# Fitting a helical minibinder to a bacterial HEPN domain protein

A protein surface that mixes exposed hydrocarbon with charged groups poses a double problem: a partner must cover the nonpolar patches while accommodating the charges beside them. The site studied here, on a bacterial HEPN domain-containing protein, was such a surface, with phenylalanines and leucines set among lysines and acidic residues.

Target sequence: MAGSIKALSKYRFERCFEELENSKILLDSGKFKLSLNRSYYSIFHAMRAVNVLDDFDSSKHSGVIAHFNQFHVKEGHFPKEASKIIRTASEMREHADYEDFFVASRQEAEEQFLKAEKFHNLVQDYLETMNIL

Starting minibinder, 88 residues: QPFRLSPEQRRRAIDLRLALDRARNRHSGNERVRTSAKRAIRGLMAPEEEGEGAFEAGLRHTRAALRHLRSLDRSVYRRVRRAYRALQ

All structures and binding effects described here were predicted by computation, and none was measured. Each step made substitutions in the binder and compared the result with the reference, the best design up to that point.

## The end of helix 1 and the helix 2 flank

In step 1, p.Asn25Phe was predicted to boost binding and became the reference. Asn25, in binder helix 1, had rested on target Phe17 and hydrogen-bonded to target His120. The new ring lay instead against target Phe13, Glu14 and Leu133, and binder Arg11 gained a backbone hydrogen bond to target Lys24. Asparagine may have suited this partly nonpolar spot poorly, so its removal could have mattered as much as the ring's arrival.

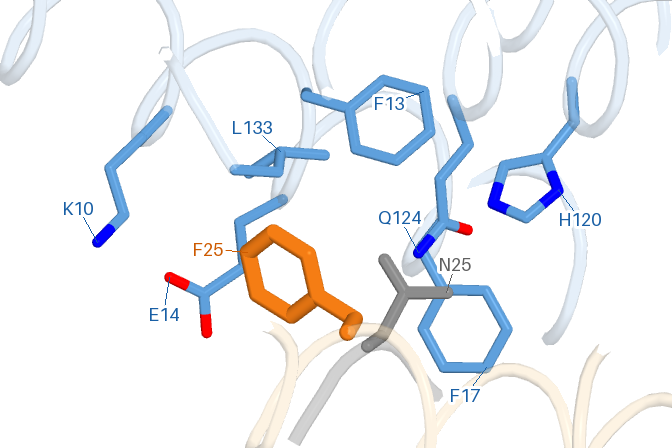
The p.Asn25Phe substitution near target Phe13, Glu14, Phe17 and Leu133, with the old side chain gray, the new one orange and target residues blue. In every panel, a dashed line is a polar contact in that particular model; some don't hold up in repeat predictions, and the text doesn't count them.

With p.Arg34Glu in step 2, predicted binding was reduced. Arg34 of binder helix 2 had leaned on target Glu128. Glutamate placed a negative charge beside that carboxylate, making repulsion the likely cause.

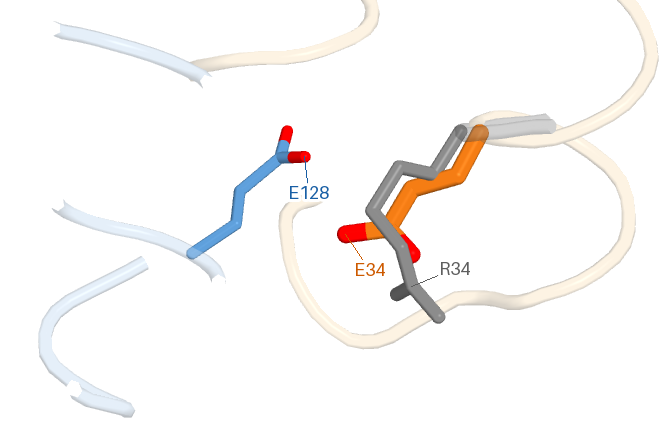
The p.Arg34Glu substitution beside target Glu128.

Step 3, p.Lys38Arg, left predicted binding essentially unchanged, and the reference stood. Lys38, also in helix 2, had formed a salt bridge with target Asp125, which arginine only grazed. Neither this bridge nor the binder's Arg11 backbone hydrogen bond, also lost, seemed essential.

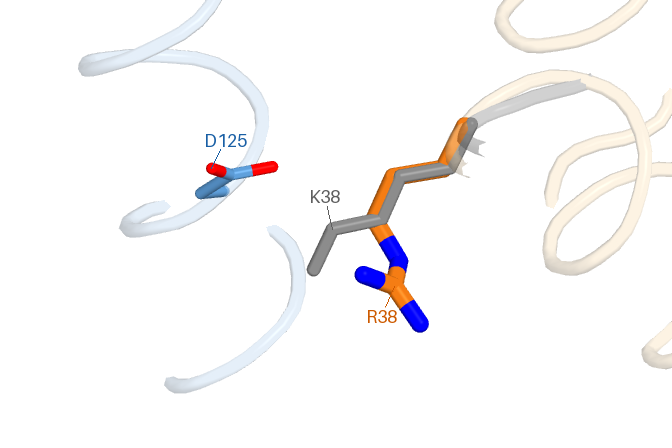
The p.Lys38Arg substitution beside target Asp125.

In step 4, p.Arg34Ala made little difference to predicted binding and was not kept. Alanine gave up the contact with target Glu128, while binder Arg22 gained a salt bridge to target Glu14. The penalty in step 2 therefore probably came from adding an acid rather than losing arginine.

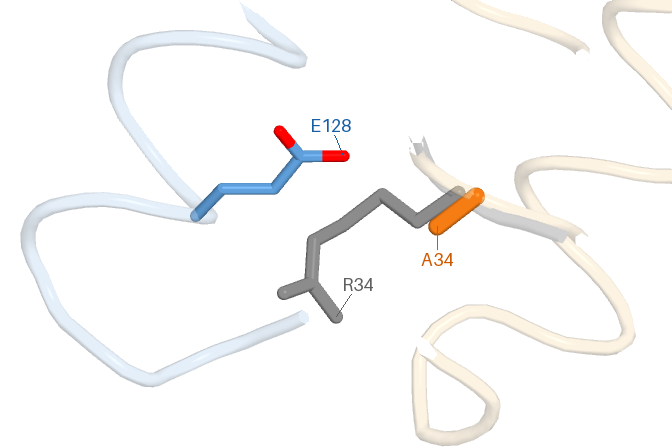
The p.Arg34Ala substitution beside target Glu128.

## Helix 1 around target Lys24 and Phe17

The variant of step 5, p.Asp15Glu/p.Leu18His/p.Arg24Gln, was far less likely to bind, by the model. In the reference, binder Asp15 had paired with target Lys24, binder Leu18 had nestled against target Leu20, Lys24 and Phe113, and binder Arg24 had bridged to target Asp125 and Glu128. The variant could not be placed reliably on the target. A polar ring in a nonpolar patch and a lost positive charge were both plausible causes, but neither was isolated.

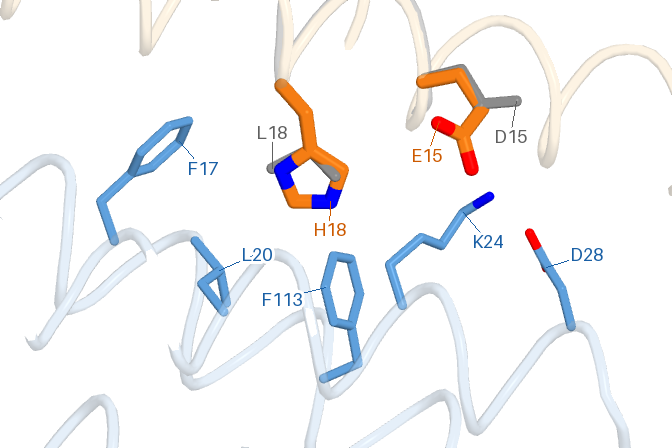
The p.Leu18His and p.Asp15Glu substitutions near target Leu20, Lys24, Asp28 and Phe113, with the variant laid onto the reference pose.

Step 6, p.Asp15Pro, was predicted to diminish binding sharply. The salt bridge to target Lys24 vanished, binder Arg11 shifted to target Glu110, and binder Lys38 lost target Asp125. Proline lacks both a charge and the backbone NH that a helix uses for hydrogen bonding, so distortion of helix 1 may have compounded the lost ion pair.

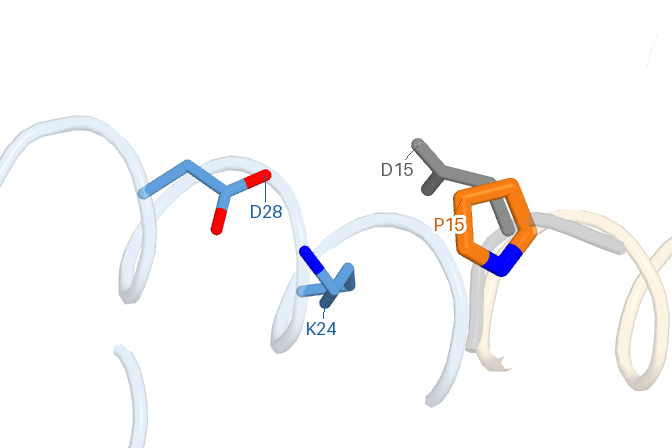
The p.Asp15Pro substitution near target Lys24 and Asp28.

Predicted binding improved with p.Arg11Ser in step 7, giving a new reference. Arginine had hydrogen-bonded to target Lys24 through its backbone, whereas serine also engaged it through the side chain. A small, neutral hydroxyl plausibly made a better neighbor for lysine than another positive charge.

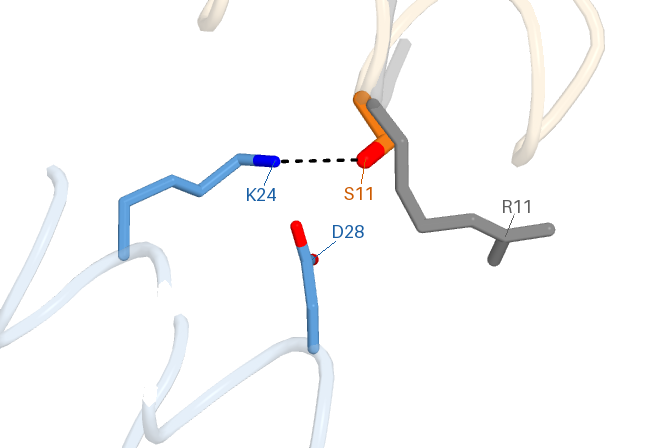
The p.Arg11Ser substitution near target Lys24 and Asp28.

In step 8, p.Asp15Glu/p.Arg17Lys/p.Phe25Leu greatly reduced predicted binding. Binder Glu15 and Lys17 preserved the salt bridges to target Lys24 and Glu117, respectively, and binder Leu25 touched target Glu14 and Phe17, leaving Phe13 and Leu133. New polar contacts appeared, but binder Leu18 lost target Phe113. Conservative changes may together have unsettled the helix, although the contacts identified no single cause.

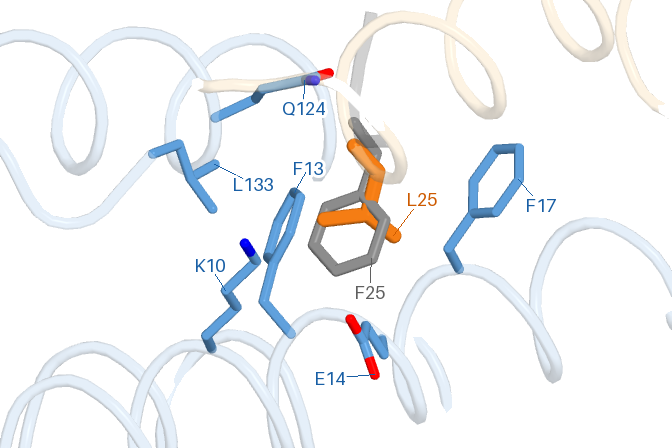
The p.Phe25Leu substitution near target Phe13, Glu14, Phe17 and Leu133.

Step 9 introduced p.Gln1Asn/p.Asp21Asn/p.Arg22Ala, which was predicted to boost binding and was carried forward. Binder Asp21 had sat near the like charge of target Glu117. Neutral asparagine stayed on target Phe17, reached His120 and hydrogen-bonded to Asn121. Binder Ala22 also kept target Phe17 while giving up arginine's salt bridge to target Glu21, and binder position 1 made no lasting contact in either form. Relief of repulsion was a reasonable explanation, but the substitutions were not tested separately.

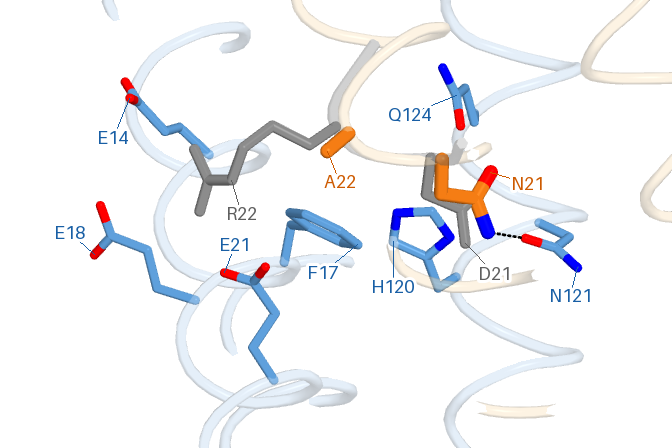
The p.Asp21Asn and p.Arg22Ala substitutions near target Phe17, Glu21, His120 and Asn121.

## The charged rim and the patch at target Phe13

Under p.Phe25Gly in step 10, predicted binding was about the same, and the reference stayed. Glycine abandoned target Phe13, Glu14 and Leu133 and merely brushed Gln124. Elsewhere, binder Arg10 paired with target Glu110 and binder Arg24 hydrogen-bonded to target Gln124. These gains may have compensated, or step 1 may have owed much to removing asparagine.

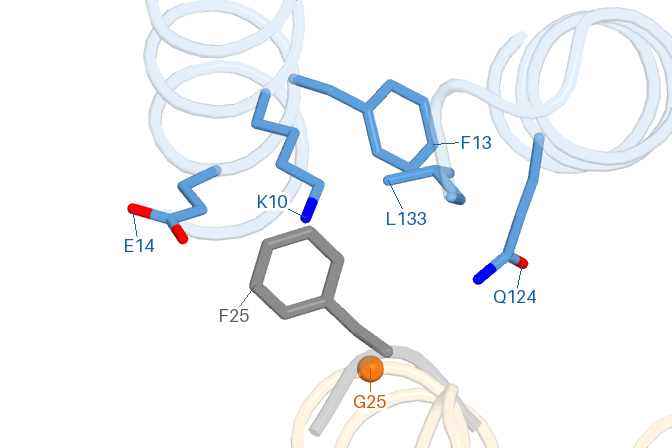
The p.Phe25Gly substitution near target Phe13, Glu14, Gln124 and Leu133.

The model made p.Arg17Lys/p.Arg34Lys/p.Arg79Phe, in step 11, much less likely to bind. The new lysines retained the arginines' contacts with target Glu117 and Glu128. Position 79, in binder helix 4, lost its salt bridge to target Glu21, and binder Asn21 slipped off target His120. Either loss could have contributed, as could p.Arg17Lys, which had also been present in step 8.

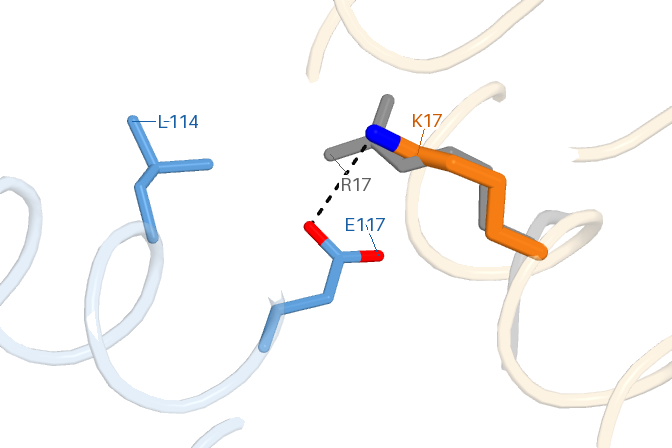
The p.Arg17Lys substitution near target Leu114 and Glu117.

In step 12, p.Arg17Val/p.Arg24Asn/p.Arg34His was predicted to diminish binding severely. The arginines had faced an acidic stretch comprising target Glu117, Asp125 and Glu128, and without them no dependable binding arrangement emerged. Since alanine had been tolerated at binder position 34, the lost charges at 17 and 24 were the stronger suspects.

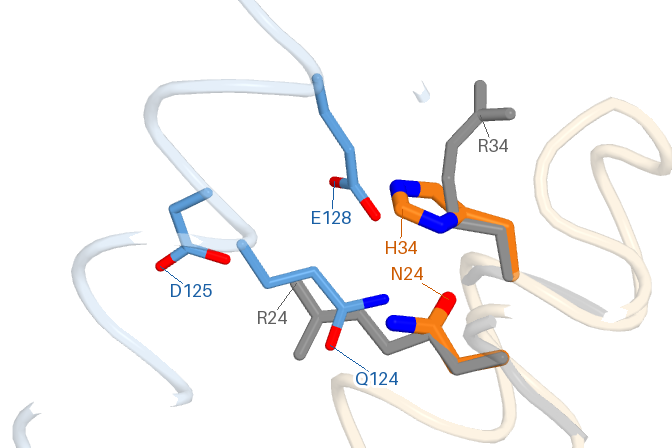
The p.Arg24Asn and p.Arg34His substitutions near target Gln124, Asp125 and Glu128, with the variant laid onto the reference pose.

Step 13, p.Phe25Met, had no clear effect on predicted binding and was set aside. The flexible, nonpolar methionine kept target Phe13 and Glu14 and exchanged Leu133 for Phe17. Like glycine, it suggested that this position needed no aromatic ring.

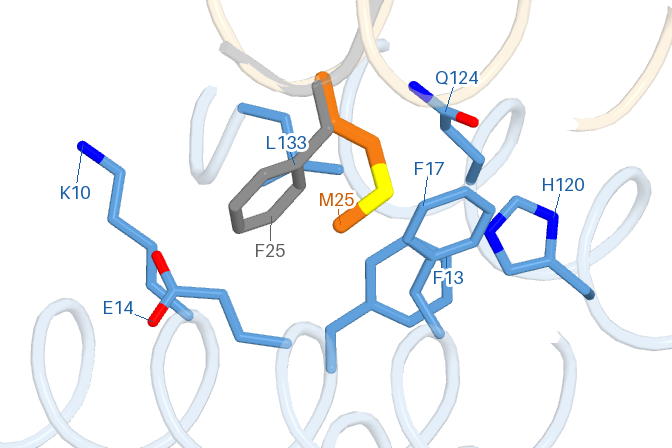
The p.Phe25Met substitution near target Phe13, Glu14, Phe17 and Leu133.

## Binder position 22 and the surrounding surface

Predicted binding fell steeply with p.Ala22Met/p.Ser28Glu/p.Met45Phe in step 14. Binder Met22 still touched target Phe17, and the binder's loop residue Glu28 added a salt bridge to target Lys10 while staying on Leu133. However, position 45 in helix 2 lost target Glu117, binder Ile14 lost target Leu114, and binder Asn21 lost target Phe17 and His120. Helix 1 appeared to sit less snugly, despite the new ion pair.

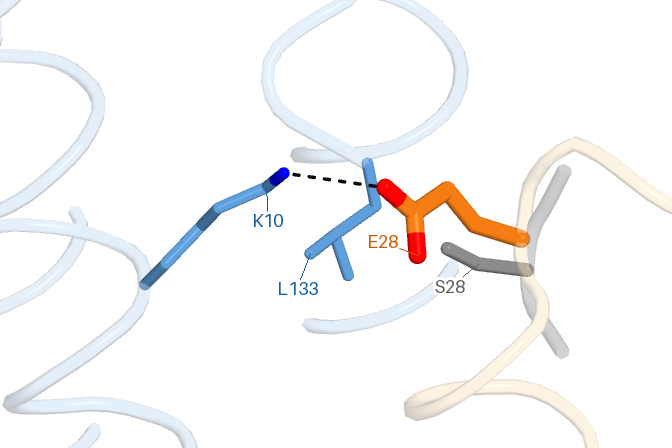
The p.Ser28Glu substitution near target Lys10 and Leu133.

In step 15, p.Lys38Ala left predicted binding much as it was, and lysine was retained. Alanine could not reach target Asp125, supporting the inference from step 3 that this salt bridge contributed little.

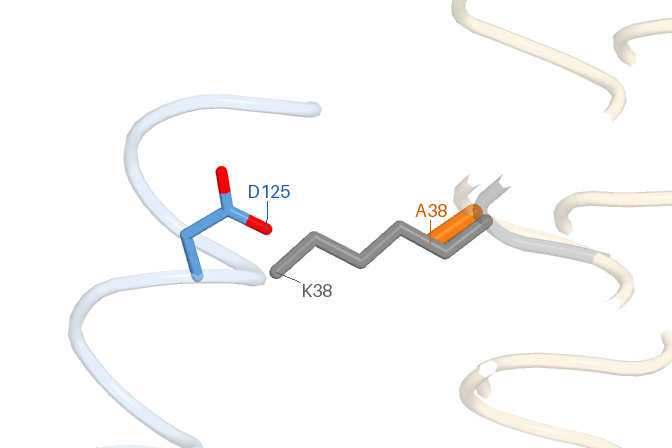
The p.Lys38Ala substitution beside target Asp125.

Made alone in step 16, p.Ala22Met left the design far less likely to bind, by the model. Alanine had sat against target Phe17, whereas the methionine variant had no trustworthy placement. This substitution could thus have accounted for step 14. Size alone was an incomplete explanation, because earlier references had carried arginine here. Perhaps arginine could turn toward target Glu21 while methionine crowded the interface.

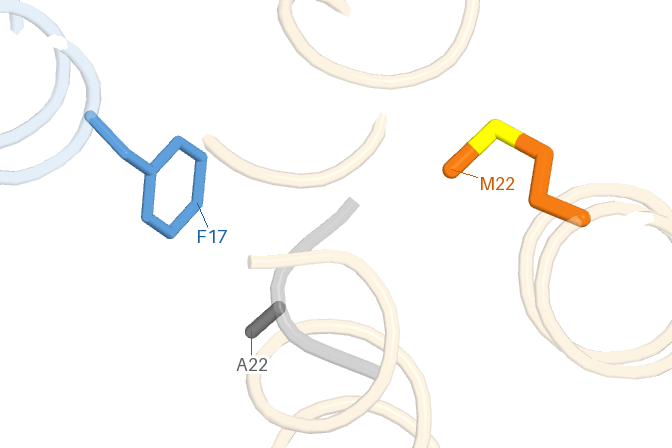
The p.Ala22Met substitution beside target Phe17, with the variant laid onto the reference pose.

With p.Ile41Leu in step 17, predicted binding was effectively unchanged, and the reference held. Isoleucine in binder helix 2 had only skimmed target Asn121, and leucine made no persistent contact, so there was apparently little to gain or lose.

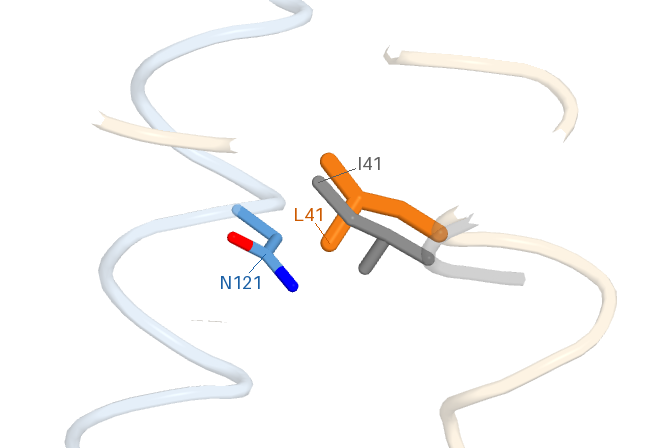
The p.Ile41Leu substitution near target Asn121.

## The interface as a whole

The best design was the reference from step 9, carrying p.Gln1Asn/p.Arg11Ser/p.Asp21Asn/p.Arg22Ala/p.Asn25Phe. Its predicted binding was greatly improved over the start, and its interface was modelled with confidence.

Final sequence: NPFRLSPEQRSRAIDLRLALNAARFRHSGNERVRTSAKRAIRGLMAPEEEGEGAFEAGLRHTRAALRHLRSLDRSVYRRVRRAYRALQ

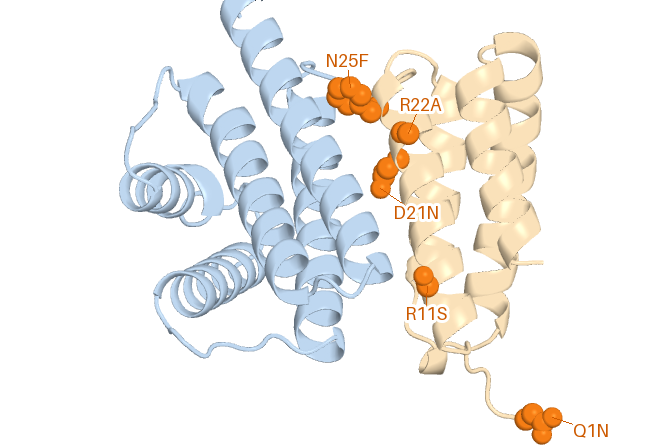
The final complex, with the target pale blue, the binder pale orange and side chains differing from the start as orange spheres.

The predictions favored an interface carried by an unbroken binder helix 1. Nonpolar Ile14 and Leu18 covered the target patch of Phe17, Leu20, Phe113 and Leu114, while the binder's hydroxyl at 11 and aspartate at 15 met target Lys24. Binder arginines at 17 and 24 answered target Glu117, Asp125 and Glu128. Every variant replacing binder residue 17, 18 or 24 fared much worse, though always with other substitutions present, and position 14 was never varied.

Beside target Phe17, the predictions favored a neutral amide at binder position 21 together with alanine at 22. Position 25 accepted phenylalanine, methionine or glycine, and positions 34 and 38 each tolerated alanine. The choices to avoid, by the model, were proline at 15, methionine at 22, and an acid at 34 facing target Glu128.